User: The target is a ParB-like nuclease domain-containing protein from Cytophagales.

Target sequence: MNLKAQLLELIKAEELDLLSSHKTLSLPVIERIYKKMRLNLRFGSIQVDKDIILNGHHRYLASRLANFPVDQVPGIKTAAKELIEWQNVELVEDDWDTEAKIRYLNKEDARYNDMSLEELLAKLDTIN

Starting nanobody, numbered sequentially along the chain: QVQLQESGGGLVQAGSSLRLACAATGSISSINAMGWYRQAPGKQRGMVAIIKSSGGTVYADSVKGRFTISRDNAKNTVYLQMNSLKPEDTATYYCHALSVGGLFPRGGPYEYWGQGTQVTVSS

This is the structural model for those sequences.
Amino acid sequence: MNLKAQLLELIKAEELDLLSSHKTLSLPVIERIYKKMRLNLRFGSIQVDKDIILNGHHRYLASRLANFPVDQVPGIKTAAKELIEWQNVELVEDDWDTEAKIRYLNKEDARYNDMSLEELLAKLDTIN
Amino acid sequence: QVQLQESGGGLVQAGSSLRLACAATGSISSINAMGWYRQAPGKQRGMVAIIKSSGGTVYADSVKGRFTISRDNAKNTVYLQMNSLKPEDTATYYCHALSVGGLFPRGGPYEYWGQGTQVTVSS
């Protein structure tokens, strides 16, 4: 079963306790975060107002799929954010991150988790 | 259920060599990487060396050129050859195995640790 199918099962089962403020999300971005969470990497807090995610949608979905914790902090709601039910969020195959961004994030994620980039890359390489 | 058993630690003089071994048993077909980590008192556990199932290796900068990780597939055992040992290498050395099952099943990662073996390097 692929990543998209597993996310759709979570949505269908109503296993998501927060709501989206974005209409689309990138599956490749979610997948990279998910793989890192499977390797026990922690990520920074997501921003939430009441039950609405203001920032960190990709981290939230990855965390629910991996059953891996991510902390929540109050965010400041920007103008006119809409509430989007997860069944109305489009999960797109388009990769929103460039190769340069992916390399940058690998460096930052390794630093945040007190490991070298080389260690992180070796662990990521074990995942097919 | 992967079990890891370390051996080969001890007390040695600076400049000496030691070879650590880690034998893996149990559900070993799913192991993607094995390696060695070390922890000195009051410090965080840190990577020393990793060997991937593909054969690729990675080393911490502090041990490059002195330590070599290798694998005997017939015995499901990884070795850490430690040459030119320094007092700074004094630590408990832990064997580690990474076994990531199906990429997309829900659940946490599968990491296994040995009990550790002490390496003490005196001046």

Every structure and binding outcome here is a computational prediction, with nothing measured.

The first trial combines Gly108Asp and Pro109Gln in the nanobody's CDR3. What happens?

Model: Gly108 grazes the target's Arg38, while Pro109 rests against Arg38 and Leu39. The pair is predicted to weaken binding, so the starting design remains the parent, the best so far on which each trial builds. The variant cannot be placed reliably. Larger polar side chains may fit poorly here, though neither substitution can be singled out.

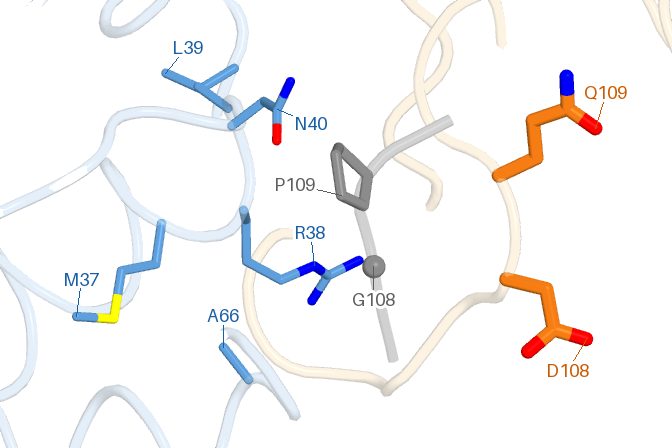
Gly108Asp and Pro109Gln overlaid on the parent's pose near target Arg38 and Leu39, with old side chains gray, new ones orange and target residues blue. The close-ups each come from a single predicted structure, whose polar contacts are dashed; some don't hold up in repeat predictions, and the text doesn't count them.

User: What about Leu98Glu with Gly107Tyr, also in CDR3?

Model: Leu98 lies against the target's Lys123 and Thr126, and Gly107's backbone hydrogen-bonds to Arg38. Predicted affinity falls sharply, and the pair is dropped. No dependable pose emerges, but the cause could be a charge replacing a nonpolar contact, a ring crowding the loop, or both.

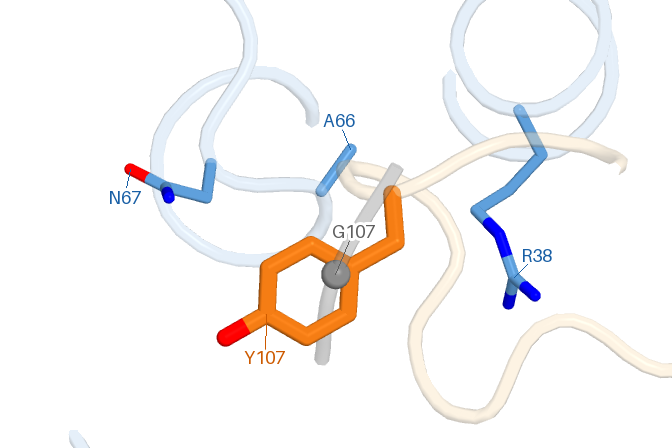
Gly107Tyr overlaid on the parent's pose, with target Arg38, Ala66 and Asn67.

User: And Gly102Tyr?

Model: This CDR3 glycine also hydrogen-bonds through its backbone to the target's Arg38. Predicted affinity is about the same, so the parent stays. Tyrosine keeps that bond, which needs no particular side chain. Elsewhere, the nanobody's Lys64 gains a salt bridge to target Glu118, and its Leu103 trades target Ile127 for side-on contact with Arg38, to no net benefit.

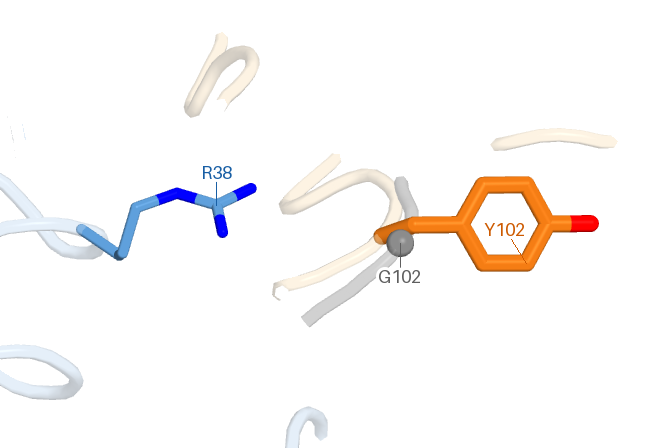
Gly102Tyr beside target Arg38.

User: What does Lys52His do in CDR2?

Model: Lys52 lies against the target's Ala122 and Asp125, forming a salt bridge with the latter. The substitution is expected to hurt badly and is discarded. The pose becomes uncertain, but histidine is shorter and mostly uncharged, so it probably cannot maintain the salt bridge.

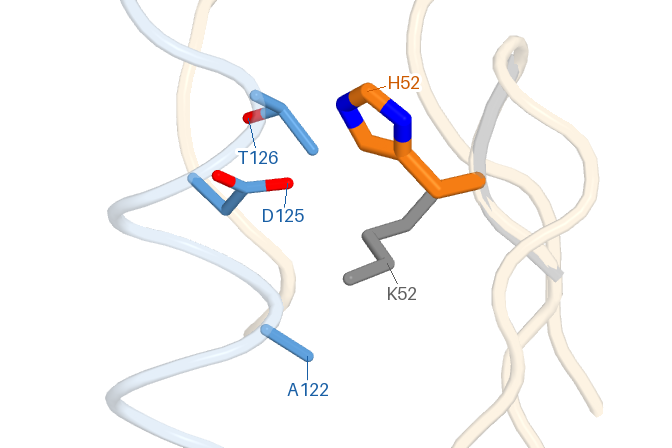
Lys52His overlaid on the parent's pose, with target Ala122, Asp125 and Thr126.

User: Next is Tyr110Glu in CDR3.

Model: Tyr110 makes no consistent contact with the target. Predicted affinity is much lower, with no trustworthy pose, and the tyrosine stays. Contacts don't explain this; perhaps the ring supports the loop's own shape.

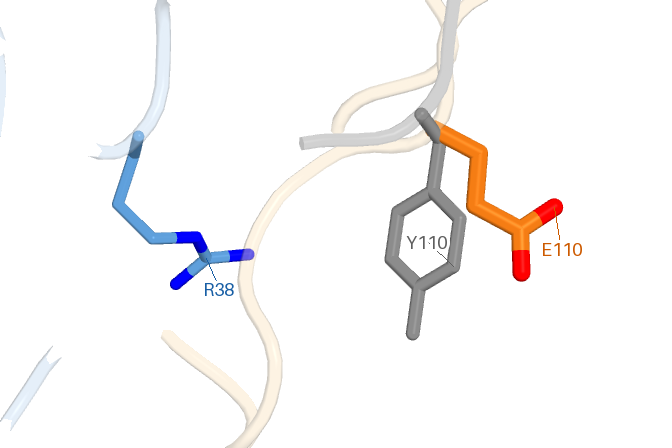
Tyr110Glu overlaid on the parent's pose, with target Arg38.

User: How does Pro109Asp fare?

Model: Pro109 sits against the target's Arg38 and Leu39. Aspartate is expected to reduce affinity and is not kept. The complex is too uncertain to read contacts from. Despite the nearby arginine, a carboxylate may be poorly suited to lying against leucine and the nonpolar stem of that arginine.

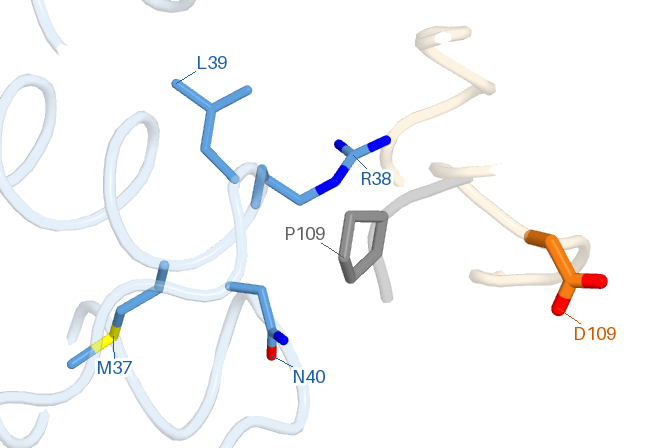
Pro109Asp overlaid on the parent's pose, with target Met37, Arg38, Leu39 and Asn40.

User: What about Glu111Leu, further along CDR3?

Model: Glu111 only brushes the target's Asn40 and Lys123. Predicted affinity hardly moves, so the parent stands. Leucine settles against target Leu39 and Asn40, and small gains appear elsewhere, but the nanobody's Leu103 loses its hold on target Tyr34, Lys35 and Ile127. These shifts may cancel out.

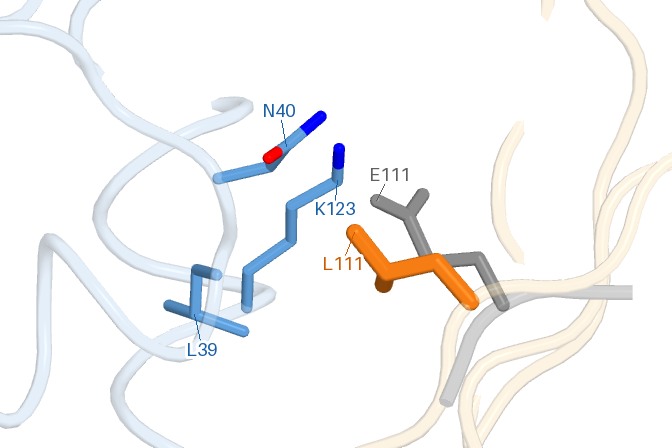
Glu111Leu with target Leu39, Asn40 and Lys123.

User: And Pro105Ile?

Model: This CDR3 proline has only fleeting contact with the target's Gln6 and Arg38. Binding is predicted to be essentially unchanged, and the substitution is set aside. Ile105 makes a backbone hydrogen bond to Arg38, and the nanobody's Glu111 forms a salt bridge with target Lys123, yet they bring no clear advantage.

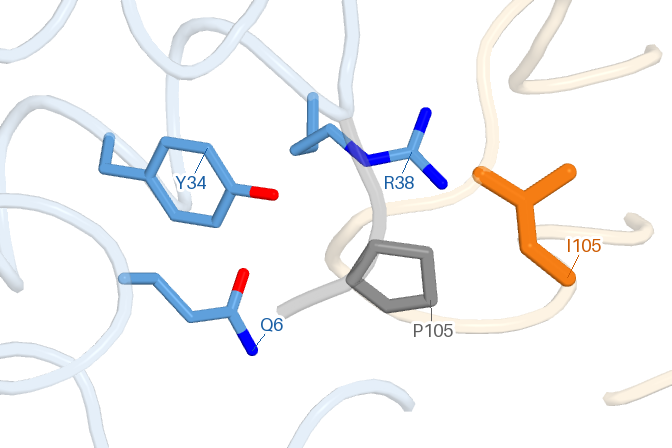
Pro105Ile with target Gln6, Tyr34 and Arg38.

User: What happens with Arg106Ile and Gly108Trp together?

Model: In CDR3, Arg106 leans on the target's Leu65, and Gly108 skims Arg38. The pair is predicted to weaken binding greatly and is rejected. No convincing pose is found. Tryptophan may be too bulky for a turn made with glycine, although losing the arginine could matter as much.

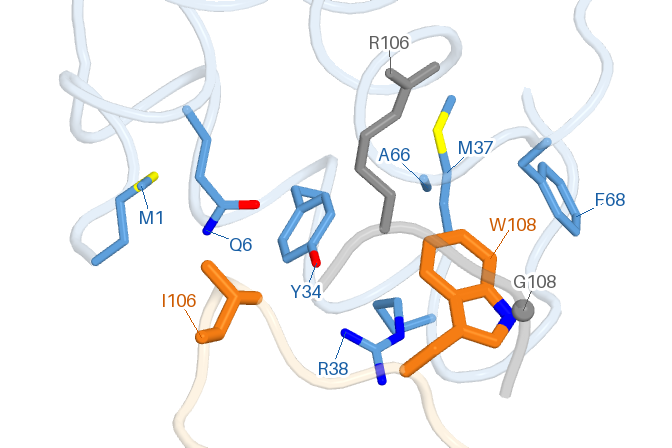
Arg106Ile and Gly108Trp overlaid on the parent's pose, near target Tyr34, Arg38 and Ala66.

User: How about Pro105Val?

Model: Again the proline only grazes the target's Gln6 and Arg38. Predicted affinity rises, and this variant becomes the parent. Val105 hydrogen-bonds through its backbone to Arg38; the nanobody's Lys52 gains contact with target Thr126, while its Leu103 leaves Ile127. Isoleucine makes the same hydrogen bond, so that alone cannot be the reason. The smaller valine may suit the loop better.

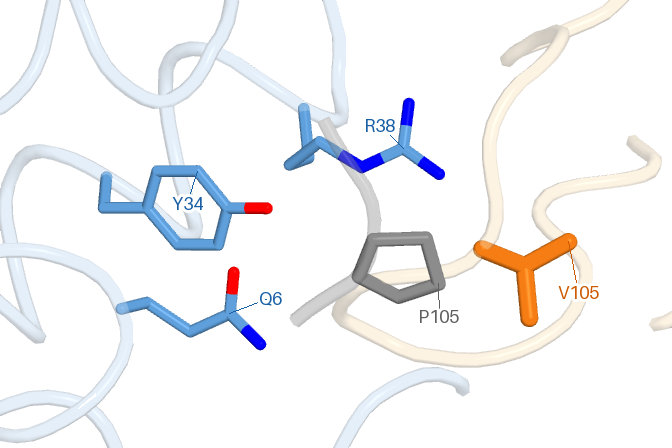
Pro105Val with target Gln6, Tyr34 and Arg38.

User: What about His96Tyr with Val105Gly?

Model: His96, at the base of CDR3, is in marginal contact with the target's Lys123, and Val105 has its backbone bond to Arg38. Predicted affinity falls steeply, so both residues stay as they are. The binding geometry is unresolved. Glycine might loosen the loop, or tyrosine might disturb its base; the trial cannot separate them.

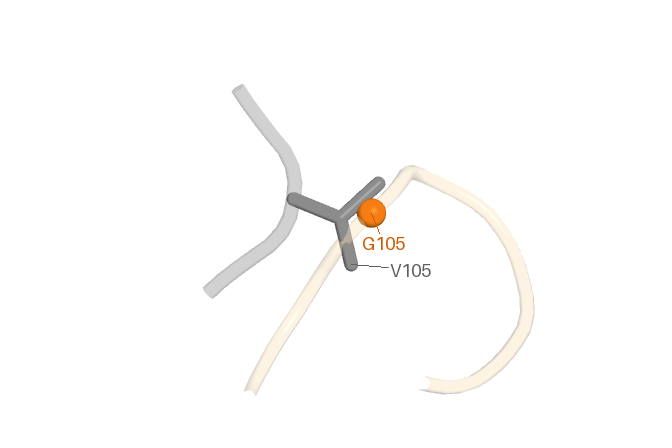
Val105Gly overlaid on the parent's pose, with no target residue close enough to show.

User: And Gly101Arg in CDR3?

Model: Gly101 has no lasting contact with the target. The substitution is expected to make little difference, and the parent is retained. Arginine finds no steady partner either, and the neighbouring Val100 loses a backbone hydrogen bond to target Arg38.

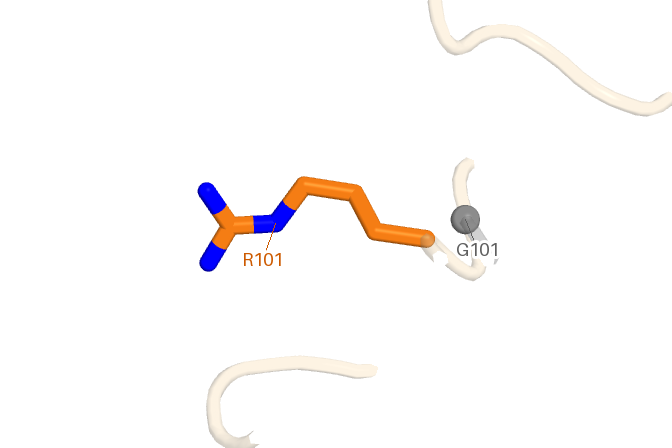
Gly101Arg, with no target residue close enough to show.

User: What if Gly101Arg comes with Ile31Phe in CDR1?

Model: Neither old residue touches the target consistently. Together the substitutions are expected to enhance affinity, and both enter the parent. Phe31 makes no steady contact, and Arg101 only brushes the target's Arg38. The nanobody's Gln44 gains contact with target Asp114, while its Asn32 leaves Thr126 and Val100 again loses its bond. Since Arg101 alone is neutral, Phe31 appears to make the difference, at least in its company. Contacts don't show why; an effect on loop shape is possible.

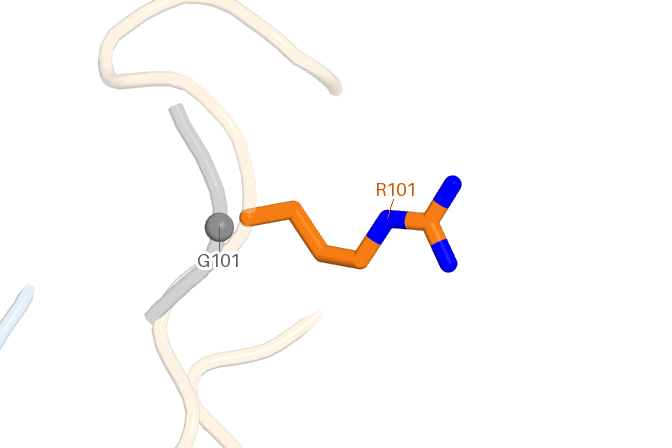
Gly101Arg in the variant that also carries Ile31Phe, with no target residue close enough to show.

User: Next are Leu98Tyr and Glu111Tyr.

Model: In this parent, Leu98 rests on the target's Lys123, and Glu111 hydrogen-bonds to Asn40. Predicted affinity stays level, so neither is adopted. Tyr98 keeps Lys123 and adds a hydrogen bond to target Thr126, while Tyr111 lies against target Leu39 and bonds to its backbone. Losses may offset this, including the hydrogen bond from the nanobody's Tyr37 to Lys123.

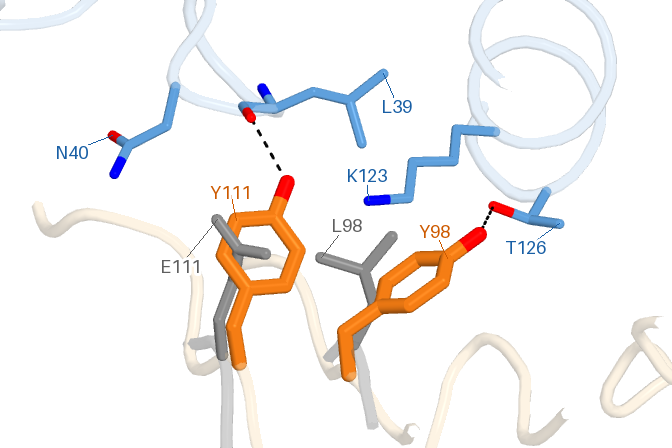
Leu98Tyr and Glu111Tyr with target Leu39, Asn40, Lys123 and Thr126.

User: What does Pro109Ala do?

Model: Pro109 now lies against the target's Arg38, Leu39 and Asn40. Alanine is predicted to strengthen binding and joins the parent. Its backbone hydrogen-bonds to the backbone of Arg38 and to Asn40. The loop also rearranges its bonds: the nanobody's Arg101 takes over from Gly102 at Arg38, and Phe104 from Leu103 at target Tyr34. Replacing proline frees a backbone NH, but aspartate and glutamine would too, so alanine's small, nonpolar side chain is probably what lets the loop sit close.

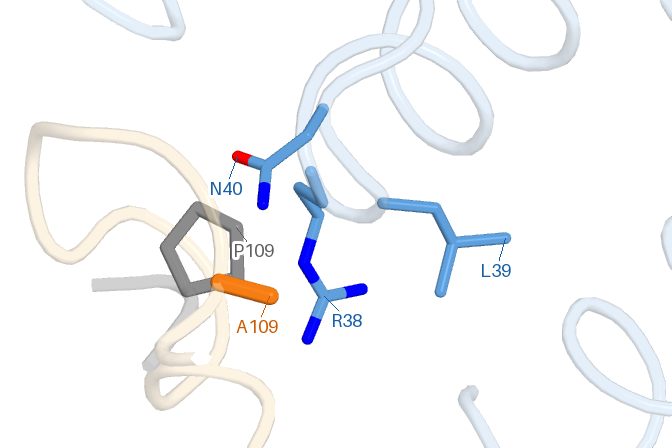
Pro109Ala with target Arg38, Leu39 and Asn40.

User: And Lys52Ile with Phe104Ala?

Model: Lys52 contacts the target's Ala122 and Thr126 and pairs with Asp125. Phe104 in CDR3 nestles among target Asn2, Leu3, Gln6, Tyr34 and Leu65, with a backbone bond to Tyr34. Predicted affinity is lower, and the parent is kept. Ile52 still touches Ala122 and Thr126 but cannot form the salt bridge, and Ala104 makes no steady contact. Both losses plausibly contribute, in unknown proportion.

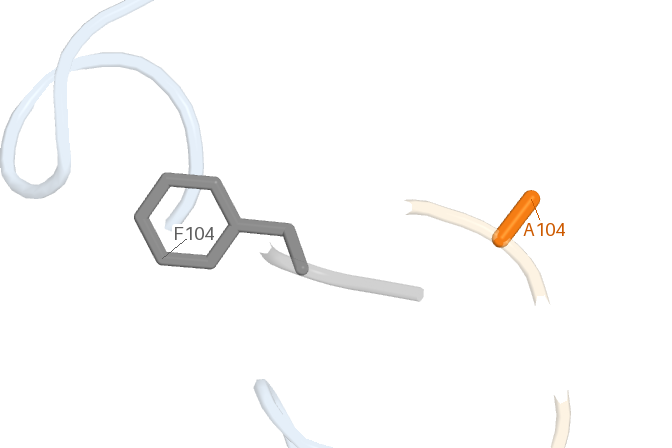
Phe104Ala with the parent overlaid on the variant's pose, and no target residue close enough to show.

User: Which design is best overall?

Model: It is the one carrying Ile31Phe, Gly101Arg, Pro105Val and Pro109Ala. Its interface is modelled with confidence, and its predicted affinity is far higher than the starting design's.

Final sequence: QVQLQESGGGLVQAGSSLRLACAATGSISSFNAMGWYRQAPGKQRGMVAIIKSSGGTVYADSVKGRFTISRDNAKNTVYLQMNSLKPEDTATYYCHALSVRGLFVRGGAYEYWGQGTQVTVSS

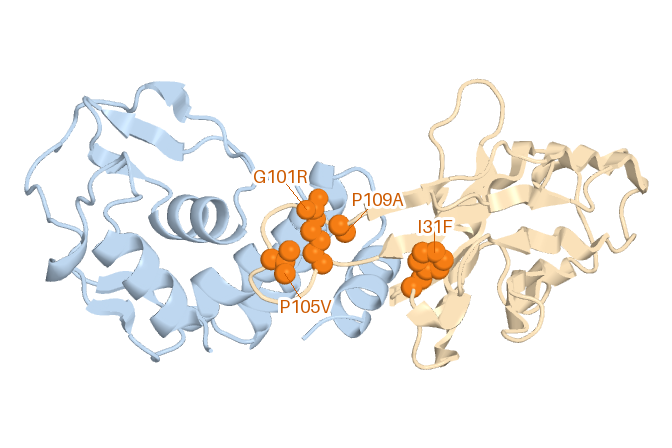
The final complex, with the target pale blue, the nanobody pale orange and side chains that differ from the start as orange spheres.

User: What does this target want from a binder?

Model: The predictions favor a binder that covers two areas. One is the helical stretch from target Glu118 to Thr126. There the nanobody's Tyr37 hydrogen-bonds to Glu119 and Lys123, while Met47, Ile50, Val58 and Leu98 supply nonpolar contact. Position 52 appears to need a long, positive side chain to reach target Asp125.

The other centres on target Arg38 and Asn40, which CDR3 grips largely through backbone hydrogen bonds, with Glu111 also bonding to Asn40. The favored residues are a small alanine at nanobody position 109, valine at 105, and probably a large aromatic at 104 to fill the patch around target Leu3 and Tyr34. Phe31, alongside Arg101, and Tyr110 seem to matter without steady target contact.

The predictions argue against histidine at 52 and acidic residues at 109 or 110. Replacing the glycines at 107 and 108 also looks risky, though that evidence comes only from paired substitutions. Positions 102 and 111 tolerate bulkier or less polar side chains, but added contacts there bring no rise in predicted affinity.